# Reading a nanobody's interface with a phage tail assembly protein

The starting design is a nanobody that lays its CDR3 loop along a strand of its target, a phage tail assembly protein from Hydrogenovibrio, and against a neighbouring helix.

Target sequence: MDGATELKELKYRRPLANDLIAMDEHEGHMNRTKVMICQLTDLPPDVIGSMDGKDFLDFGEILQGFLA

Starting nanobody: QVQLVESGGGLVQPGGSLRLSCAASGSIFSIIDMGWYRQAPGKQRELVAHISSGGSTDYADSVKGRFTISRDNAKNTVYLQMNSLKPEDTAVYYCNEAELGRLSSGRRLLYDLDSWGQGTQVTVSS

The predicted pose of the binder on its target:
């Protein structure tokens, strides 16, 4: 099983311009956050969508530090 | 710009010990979290030991109880004491910054760095 809810550790890379462009093709803060997480972790959308909701929000806040 | 030089690797028999050193230069070492990583052939690089700027430590399950990370901020140096070495510990070992986050579930979040040194080879074989 390689779902995000079973992983003890997630690795992510620094955002690139193309990651930001891909995010801009979507609307809604939560949907954009999901797109960014998928791009940076290289995990499928359904895996990220099954994350614990608080974990998802925590990860989103960490990523805001790169985009602010 | 931080330069990191790993040293102390070598060939040891199973059950043996090695101490790795990581000398940092050109940055404020005392305020950054540091880690030791390893990469075996055909595998992804993994964080095996983490030490915060304040001295708190964390270890991968595979090395817990056998490896000890420490830091000497006066010398800008991080150490990894490796005891009871096993053949599966064979890898190139790297030191680097280690931005390790924790999500509410306890899950770890590791920032994947762009720049790495040459590392130091550790080989455990009889």
């Amino acid at each position: 099983m390689d779902g995000a809810t079973e992983l003890k550790e997630l690795k992510y890379r620094r955002p690139l311009a193309n990651d930001l462009i891909a995010m801009d093709e979507h609307e809604g803060h939560m949907n954009r956050t999901k797109v960014m997480i998928c791009q940076l972790t290289d995990l499928p959308p359904d895996v990220i969508g099954s994350m614990d909701g608080k974990d998802f929000l925590d990860f989103g806040e960490i990523l805001q530090g790169f985009l602010a | 710009q931080v330069q990191l030089v790993e040293s102390g690797g070598g060939l040891v028999q199973p059950g043996g010990s090695l101490r790795l050193s990581c000398a940092a230069s050109g940055s404020i070492f005392s305020i950054i979290d540091m880690g030791w990583y390893r990469q075996a052939p055909g595998k992804q690089r993994e964080l095996v030991a983490h030490i915060s700027s304040g001295g708190s430590t964390d270890y991968a399950d595979s090395v817990k109880g056998r490896f000890t990370i420490s830091r000497d901020n006066a010398k800008n140096t991080v150490y990894l004491q490796m005891n009871s070495l096993k053949p599966e510990d064979t890898a190139v070992y790297y030191c680097n910054e280690a931005e390790l986050g924790r999500l509410s579930s306890g899950r770890r979040l590791l920032y994947d760095l762009d720049s790495w040194g040459q590392g130091t080879q550790v080989t455990v074989s009889s």

Numbering is sequential along each chain, with no antibody scheme. All structures and outcomes here come from computation, not measurement.

The binder's Arg108, Leu110 and Asp112 form backbone hydrogen bonds with target Lys8, Leu10 and Tyr12. Between them, Leu109 and Tyr111 lie against a largely hydrophobic surface, while binder residues 103 to 105 meet the helix around target Asp55 and Asp58. Each variant is compared with the baseline, the best design up to that point.

## 1. S104W

Is it true that S104W would leave binding unaffected? No, predicted binding drops. The binder's Ser104 rests against target Lys54 and hydrogen-bonds to Asp55 and Asp58, the latter partly through its hydroxyl. Tryptophan removes that hydroxyl and adds bulk, but the variant has no reliable pose to show whether either matters. The starting design remains the baseline.

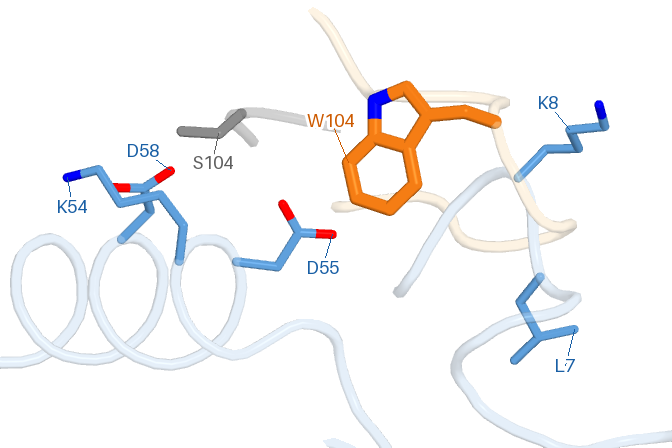
S104W laid onto the earlier pose near target Lys54, Asp55 and Asp58, with the old side chain gray, the new one orange and target residues blue. Dashes in these pictures mark polar contacts in a single prediction; a bond that most other predictions lack is treated as absent in the text.

## 2. Y111M

Does Y111M favour binding or disfavour it? The prediction favours it. Tyr111 lies against target Tyr12, Arg13, Arg14 and Phe66 and hydrogen-bonds to Arg14. Methionine gives up that bond and the Arg13 contact, while the binder's Glu97 gains a salt bridge to Arg14 and its Asp112 meets target Lys11. A flexible hydrophobic chain may fit here better than a rigid ring. Y111M joins the baseline.

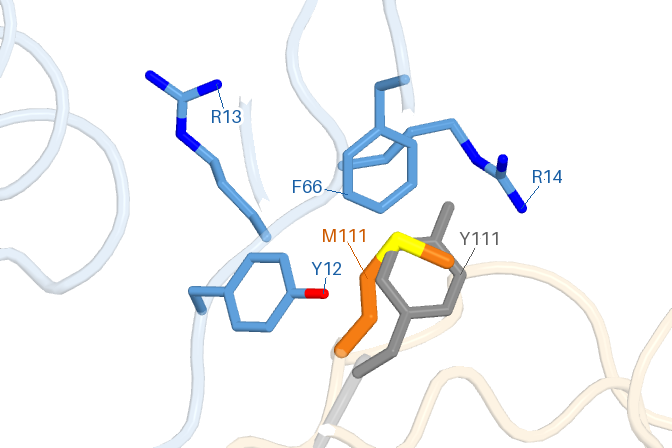
Y111M beside target Tyr12, Arg13, Arg14 and Phe66.

## 3. I31S

Would you class I31S as affinity-enhancing, affinity-reducing or neutral? It is predicted to be neutral. Binder position 31 lies in CDR1, and neither isoleucine nor serine makes lasting contact with the target, which probably explains the indifference. The baseline keeps Ile31.

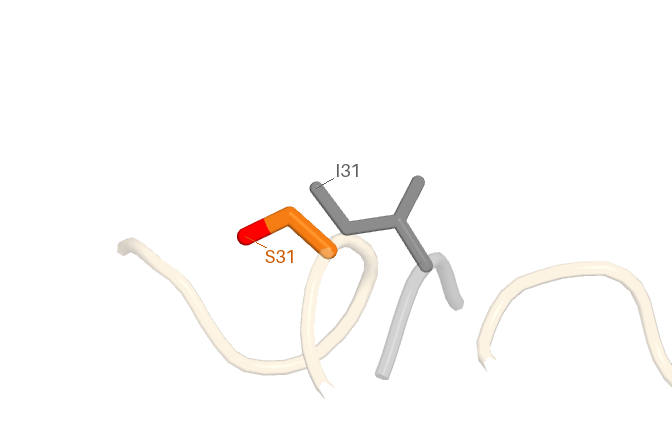
I31S, with no target residue near enough to draw.

## 4. D112T

Say we engineer D112T into the binder: gain, loss or no real change? A predicted gain. Asp112 touches target Lys11 and pairs with Tyr12 backbone to backbone. Threonine keeps both interactions, packs against Tyr12 and adds a hydrogen bond to its backbone. Threonine's branched side chain also favours extended strands, which may steady the pairing. The baseline becomes Y111M/D112T.

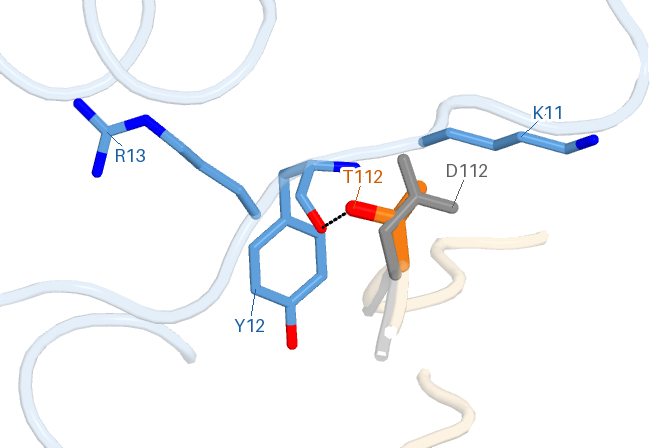
D112T beside target Lys11, Tyr12 and Arg13.

## 5. L109W

Would L109W leave binding as it is? No, predicted binding falls sharply. Leu109 nestles among target Leu10, Tyr12, Phe59 and Ile62, where strand meets helix. Tryptophan is also hydrophobic, but its double ring is probably too large for this space, and the model cannot place the variant with confidence. Leu109 stays.

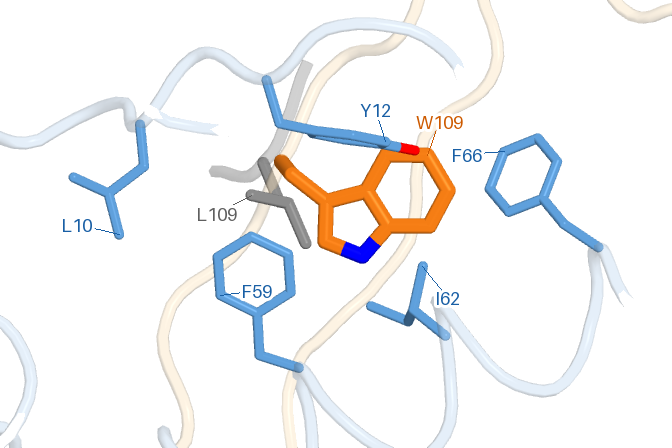
L109W laid onto the earlier pose, among target Leu10, Tyr12, Phe59 and Ile62.

## 6. M111E

Does M111E help binding or hinder it? It is predicted to hinder it greatly. Met111 packs against target Tyr12, Arg14 and Phe66, whereas the glutamate variant finds no dependable pose. Although Arg14 offers an opposite charge, burying a carboxylate beside two aromatic rings is likely to cost more than it returns. Met111 is retained.

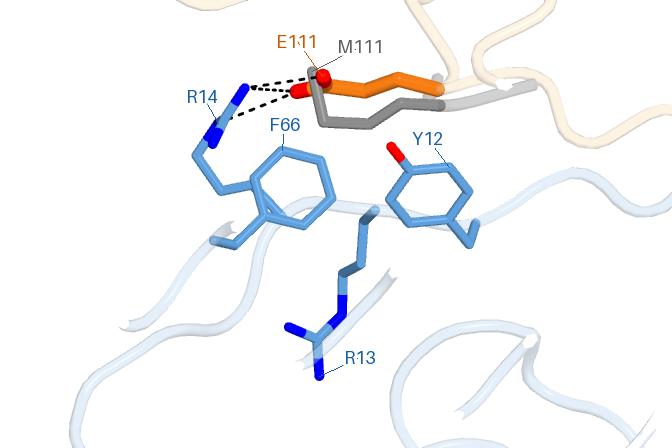
M111E near target Tyr12, Arg14 and Phe66.

## 7. R107K

Is R107K affinity-enhancing, affinity-reducing or neutral? Neutral, by prediction. In the baseline, Arg107 hydrogen-bonds to the backbone of target Ala4, Thr5 and Leu7 and lies along Thr5, Leu7, Lys8 and Leu10. Lysine keeps only the packing on Leu7 and Lys8, and forms a salt bridge with target Asp55. Either the exchange balances out or these contacts contribute little. The baseline is unchanged.

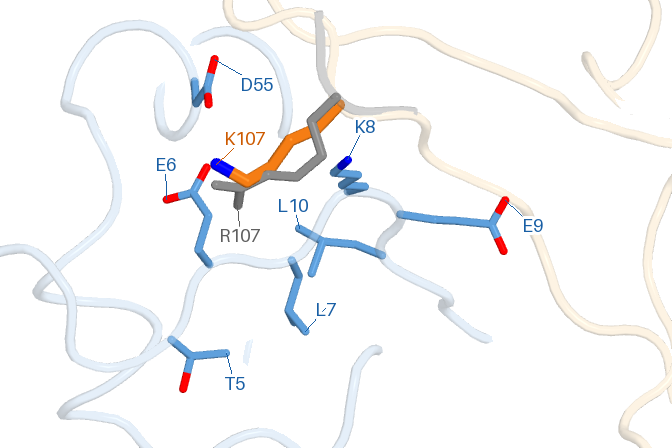
R107K near target Thr5, Leu7, Lys8, Leu10 and Asp55.

## 8. G101F

Suppose the binder carries G101F: does binding gain, lose or hold steady? The model predicts a loss. Gly101 only grazes target Ile62, while phenylalanine packs against both Ile62 and Tyr12. The pose shifts, however. New contacts include a salt bridge from binder Asp114 to target Arg13, but Leu103 leaves target Phe59 and Arg107 loses contacts with target Thr5 and Leu7. Making room for the ring may cost more than the added packing provides. Gly101 stays.

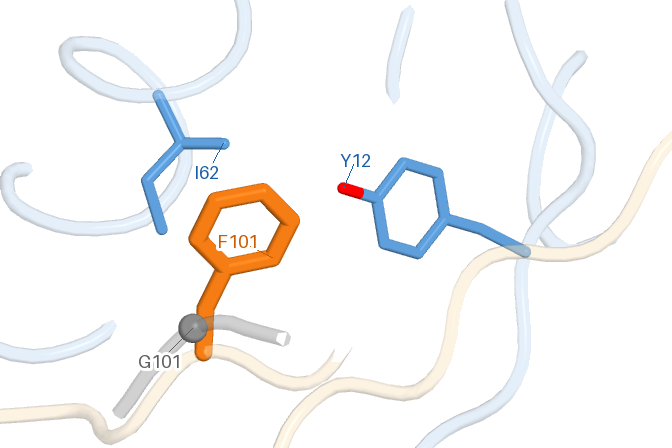
G101F beside target Tyr12 and Ile62.

## 9. R107A

Is it true that R107A would leave binding unaffected? Yes, predicted binding is essentially the same. Alanine loses all of arginine's hydrogen bonds to the target's N-terminal stretch and touches only Lys8. Together with the lysine variant, this suggests that neither length nor positive charge is needed at binder position 107, however well connected arginine looks. The baseline keeps Arg107.

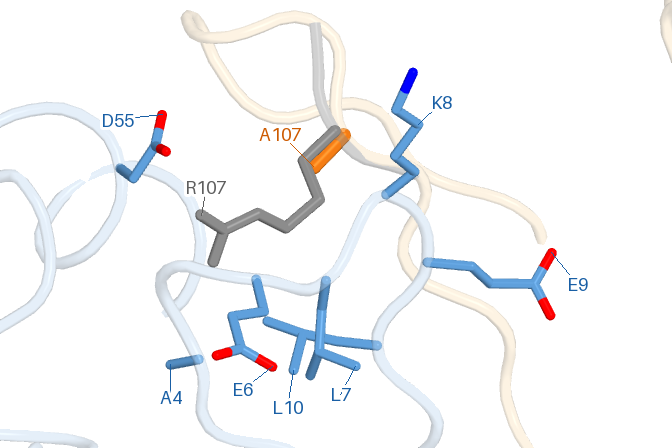
R107A near target Ala4, Leu7, Lys8 and Leu10.

## 10. L103Y

Does L103Y favour binding or disfavour it? The prediction strongly disfavours it. Leu103 sits against the target helix at Asp55, Asp58 and Phe59. With tyrosine, no trustworthy pose emerges. A longer, flat side chain with a polar tip may be unable to settle where the compact leucine does. Leu103 is kept.

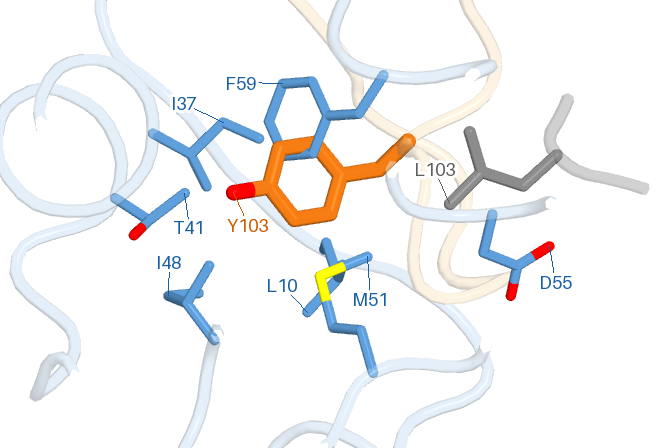
L103Y laid onto the earlier pose, near target Leu10, Met51, Asp55 and Phe59.

## 11. L109K

How would you classify L109K: affinity-enhancing, affinity-reducing or neutral? It is predicted to be strongly affinity-reducing. Lysine would bring a charge into leucine's place among target Leu10, Tyr12, Phe59 and Ile62, none of which can neutralize it, and the variant's placement is uncertain. With the tryptophan result, this suggests that the site selects for both size and hydrophobicity. Leu109 remains.

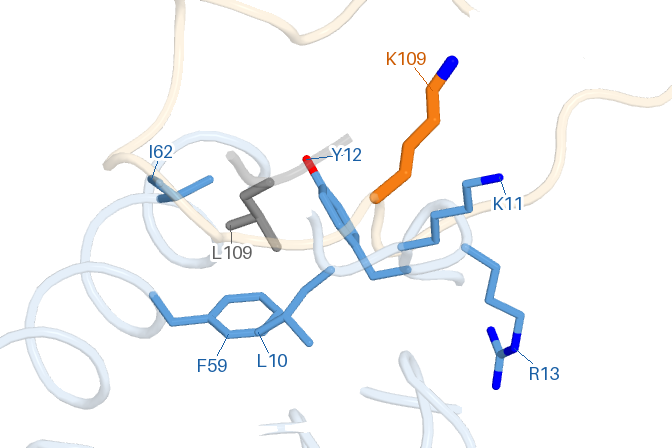
L109K laid onto the earlier pose, among target Leu10, Tyr12, Phe59 and Ile62.

## 12. T112R

Say we introduce T112R: gain, loss or no real change in binding? A computed loss. Arginine preserves the packing on target Lys11 and Tyr12 and the backbone pairing, but trades threonine's extra hydrogen bond to Tyr12 for one to the backbone of target Leu40. Threonine has now outdone both an acidic and a basic residue, so a short, neutral side chain that bonds locally seems preferable. Thr112 stays.

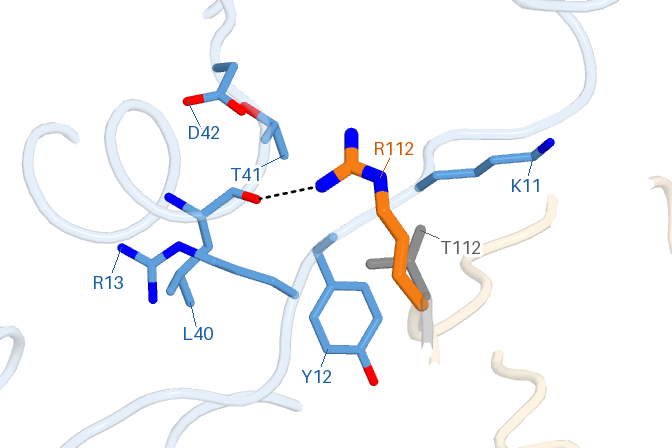
T112R near target Lys11, Tyr12, Arg13 and Leu40.

## 13. L103H

Would binding be indifferent to L103H? No, it is predicted to drop steeply. Histidine is smaller than tyrosine, yet it too leaves the model without a convincing pose. Size alone is therefore an unlikely explanation. A polar ring is probably a poor replacement for leucine's hydrocarbon against target Phe59, even with Asp55 and Asp58 nearby. The baseline is unchanged.

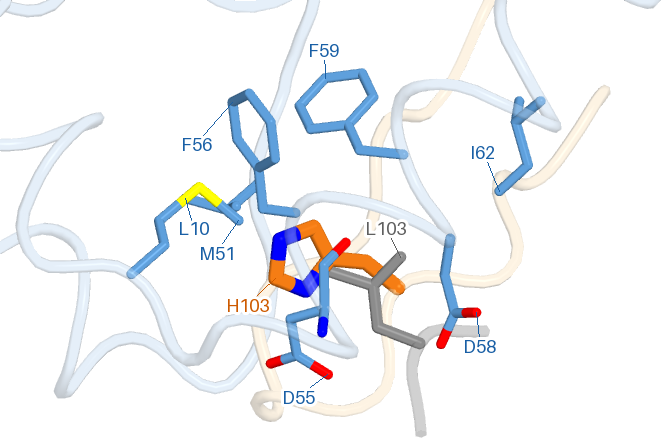
L103H laid onto the earlier pose, near target Asp55, Asp58 and Phe59.

## 14. L103A

Does L103A work for binding or against it? Against it, the model predicts, though less severely than either ring. Of leucine's three target partners, Asp55, Asp58 and Phe59, alanine reaches only Asp55. The pose shifts, and although a few contacts form elsewhere, the binder's Leu109 pulls away from target Tyr12 and Ile62. Leu103 thus seems to fill its own site and help seat Leu109, and it stays.

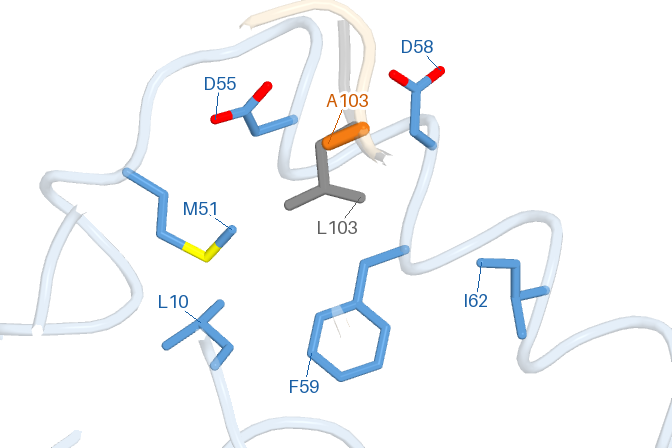
L103A near target Asp55, Asp58 and Phe59.

## 15. S104W

On the Y111M/D112T baseline, is S104W affinity-enhancing, affinity-reducing or neutral? Here it is predicted to be affinity-enhancing. Tryptophan loses serine's side-chain bond to target Asp58, keeps the backbone bonds to Asp55 and Asp58, and packs against Asp52 as well as Lys54. Binder Arg107 rearranges, Leu110 gains contact with target Lys11, and Thr112 adds a backbone pairing with target Arg14.

The same substitution lowered predicted binding in the starting design. Perhaps the revised strand holds the loop well enough to accommodate the ring, though the roles of Y111M and D112T cannot be separated. S104W joins the baseline.

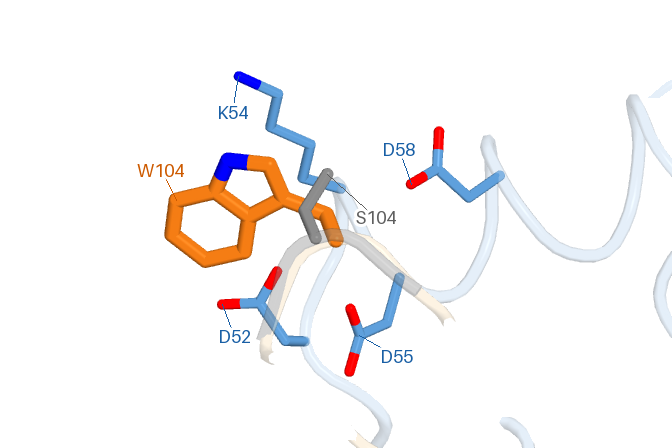
S104W beside target Asp52, Lys54, Asp55 and Asp58.

## 16. D114G

If we build in D114G, does binding gain, lose or stay level? It is predicted to lose. Asp114 rests against target Arg13 and Leu16, while glycine makes no lasting contact. Binder Arg107 switches partners again, Leu110 leaves target Lys11, and Thr112 loses its pairing with target Arg14. A missing side chain and a more flexible backbone may both loosen this end of the loop. Asp114 is retained.

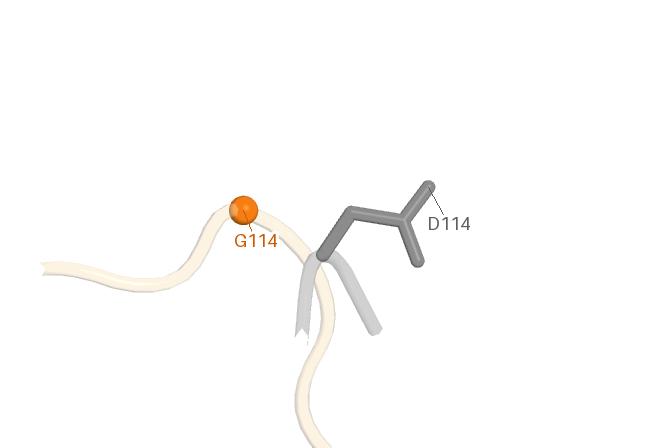
D114G, with the old binder laid onto the new pose and no target residue close enough to draw.

## 17. D58N

Is it true that D58N in the binder would leave binding unaffected? No, predicted binding drops a long way. The binder's own Asp58, in CDR2, has no steady contact with the target. Asparagine merely brushes target Met1, and the complex adopts a different pose. These contacts do not explain so large an effect. The baseline keeps the aspartate.

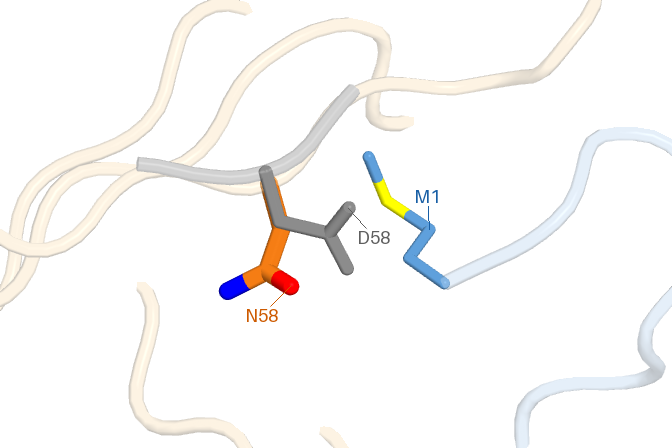
The binder's D58N near target Met1, with the old binder laid onto the new pose.

## 18. S105Y

Does S105Y favour binding or disfavour it? The prediction disfavours it. Ser105 hydrogen-bonds to target Asp55 through both backbone and side chain. The tyrosine variant sits in a different pose, with its ring against target Lys8 and Val47 and a hydrogen bond to Ser50. Tyrosine also has a hydroxyl, but probably holds it too far out to reproduce serine's close grip. Ser105 stays.

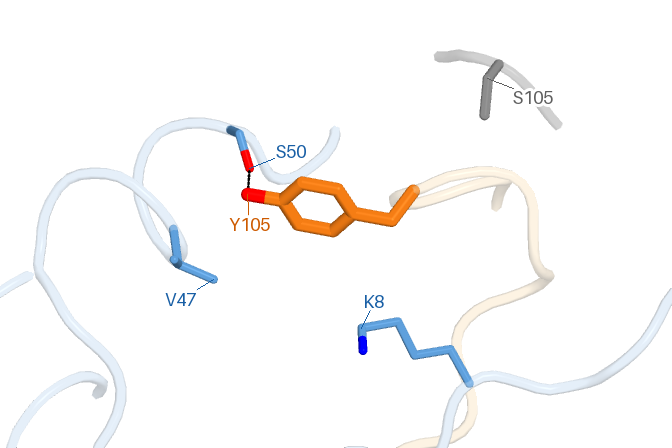
S105Y near target Lys8, Val47 and Ser50, with the old binder laid onto the new pose.

## What this target wants from a binder

The best design carries S104W/Y111M/D112T. It has a confidently modelled interface and is predicted to bind far better than the starting design.

Final nanobody: QVQLVESGGGLVQPGGSLRLSCAASGSIFSIIDMGWYRQAPGKQRELVAHISSGGSTDYADSVKGRFTISRDNAKNTVYLQMNSLKPEDTAVYYCNEAELGRLWSGRRLLMTLDSWGQGTQVTVSS

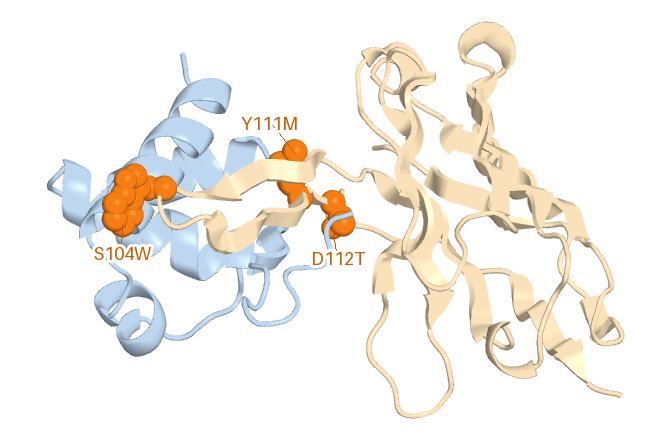
The final complex, with the target pale blue, the binder pale orange and the side chains that differ from the start as orange spheres.

The predictions favour a CDR3 that pairs its backbone with target Leu10, Tyr12 and Arg14 through binder positions 108, 110 and 112. Short, neutral threonine does best of the residues tried at 112. Leucines at 103 and 109 and methionine at 111 supply aliphatic packing across target Leu10, Tyr12, Phe59 and Phe66.

At the target's helix, the predictions favour a small hydrogen-bonding serine at binder position 105, facing Asp55. Tryptophan at 104 helps against Asp52 and Lys54, but only in the variant that already has Y111M/D112T. Binder positions 31 and 107 tolerate the substitutions tried.

The changes to avoid, by these predictions, are charges at binder positions 109 and 111, rings at 101, 103, 105 and 109, arginine at 112, and trimming Leu103 or Asp114. The binder's Asp58 is also best left in place, although its contacts do not reveal why.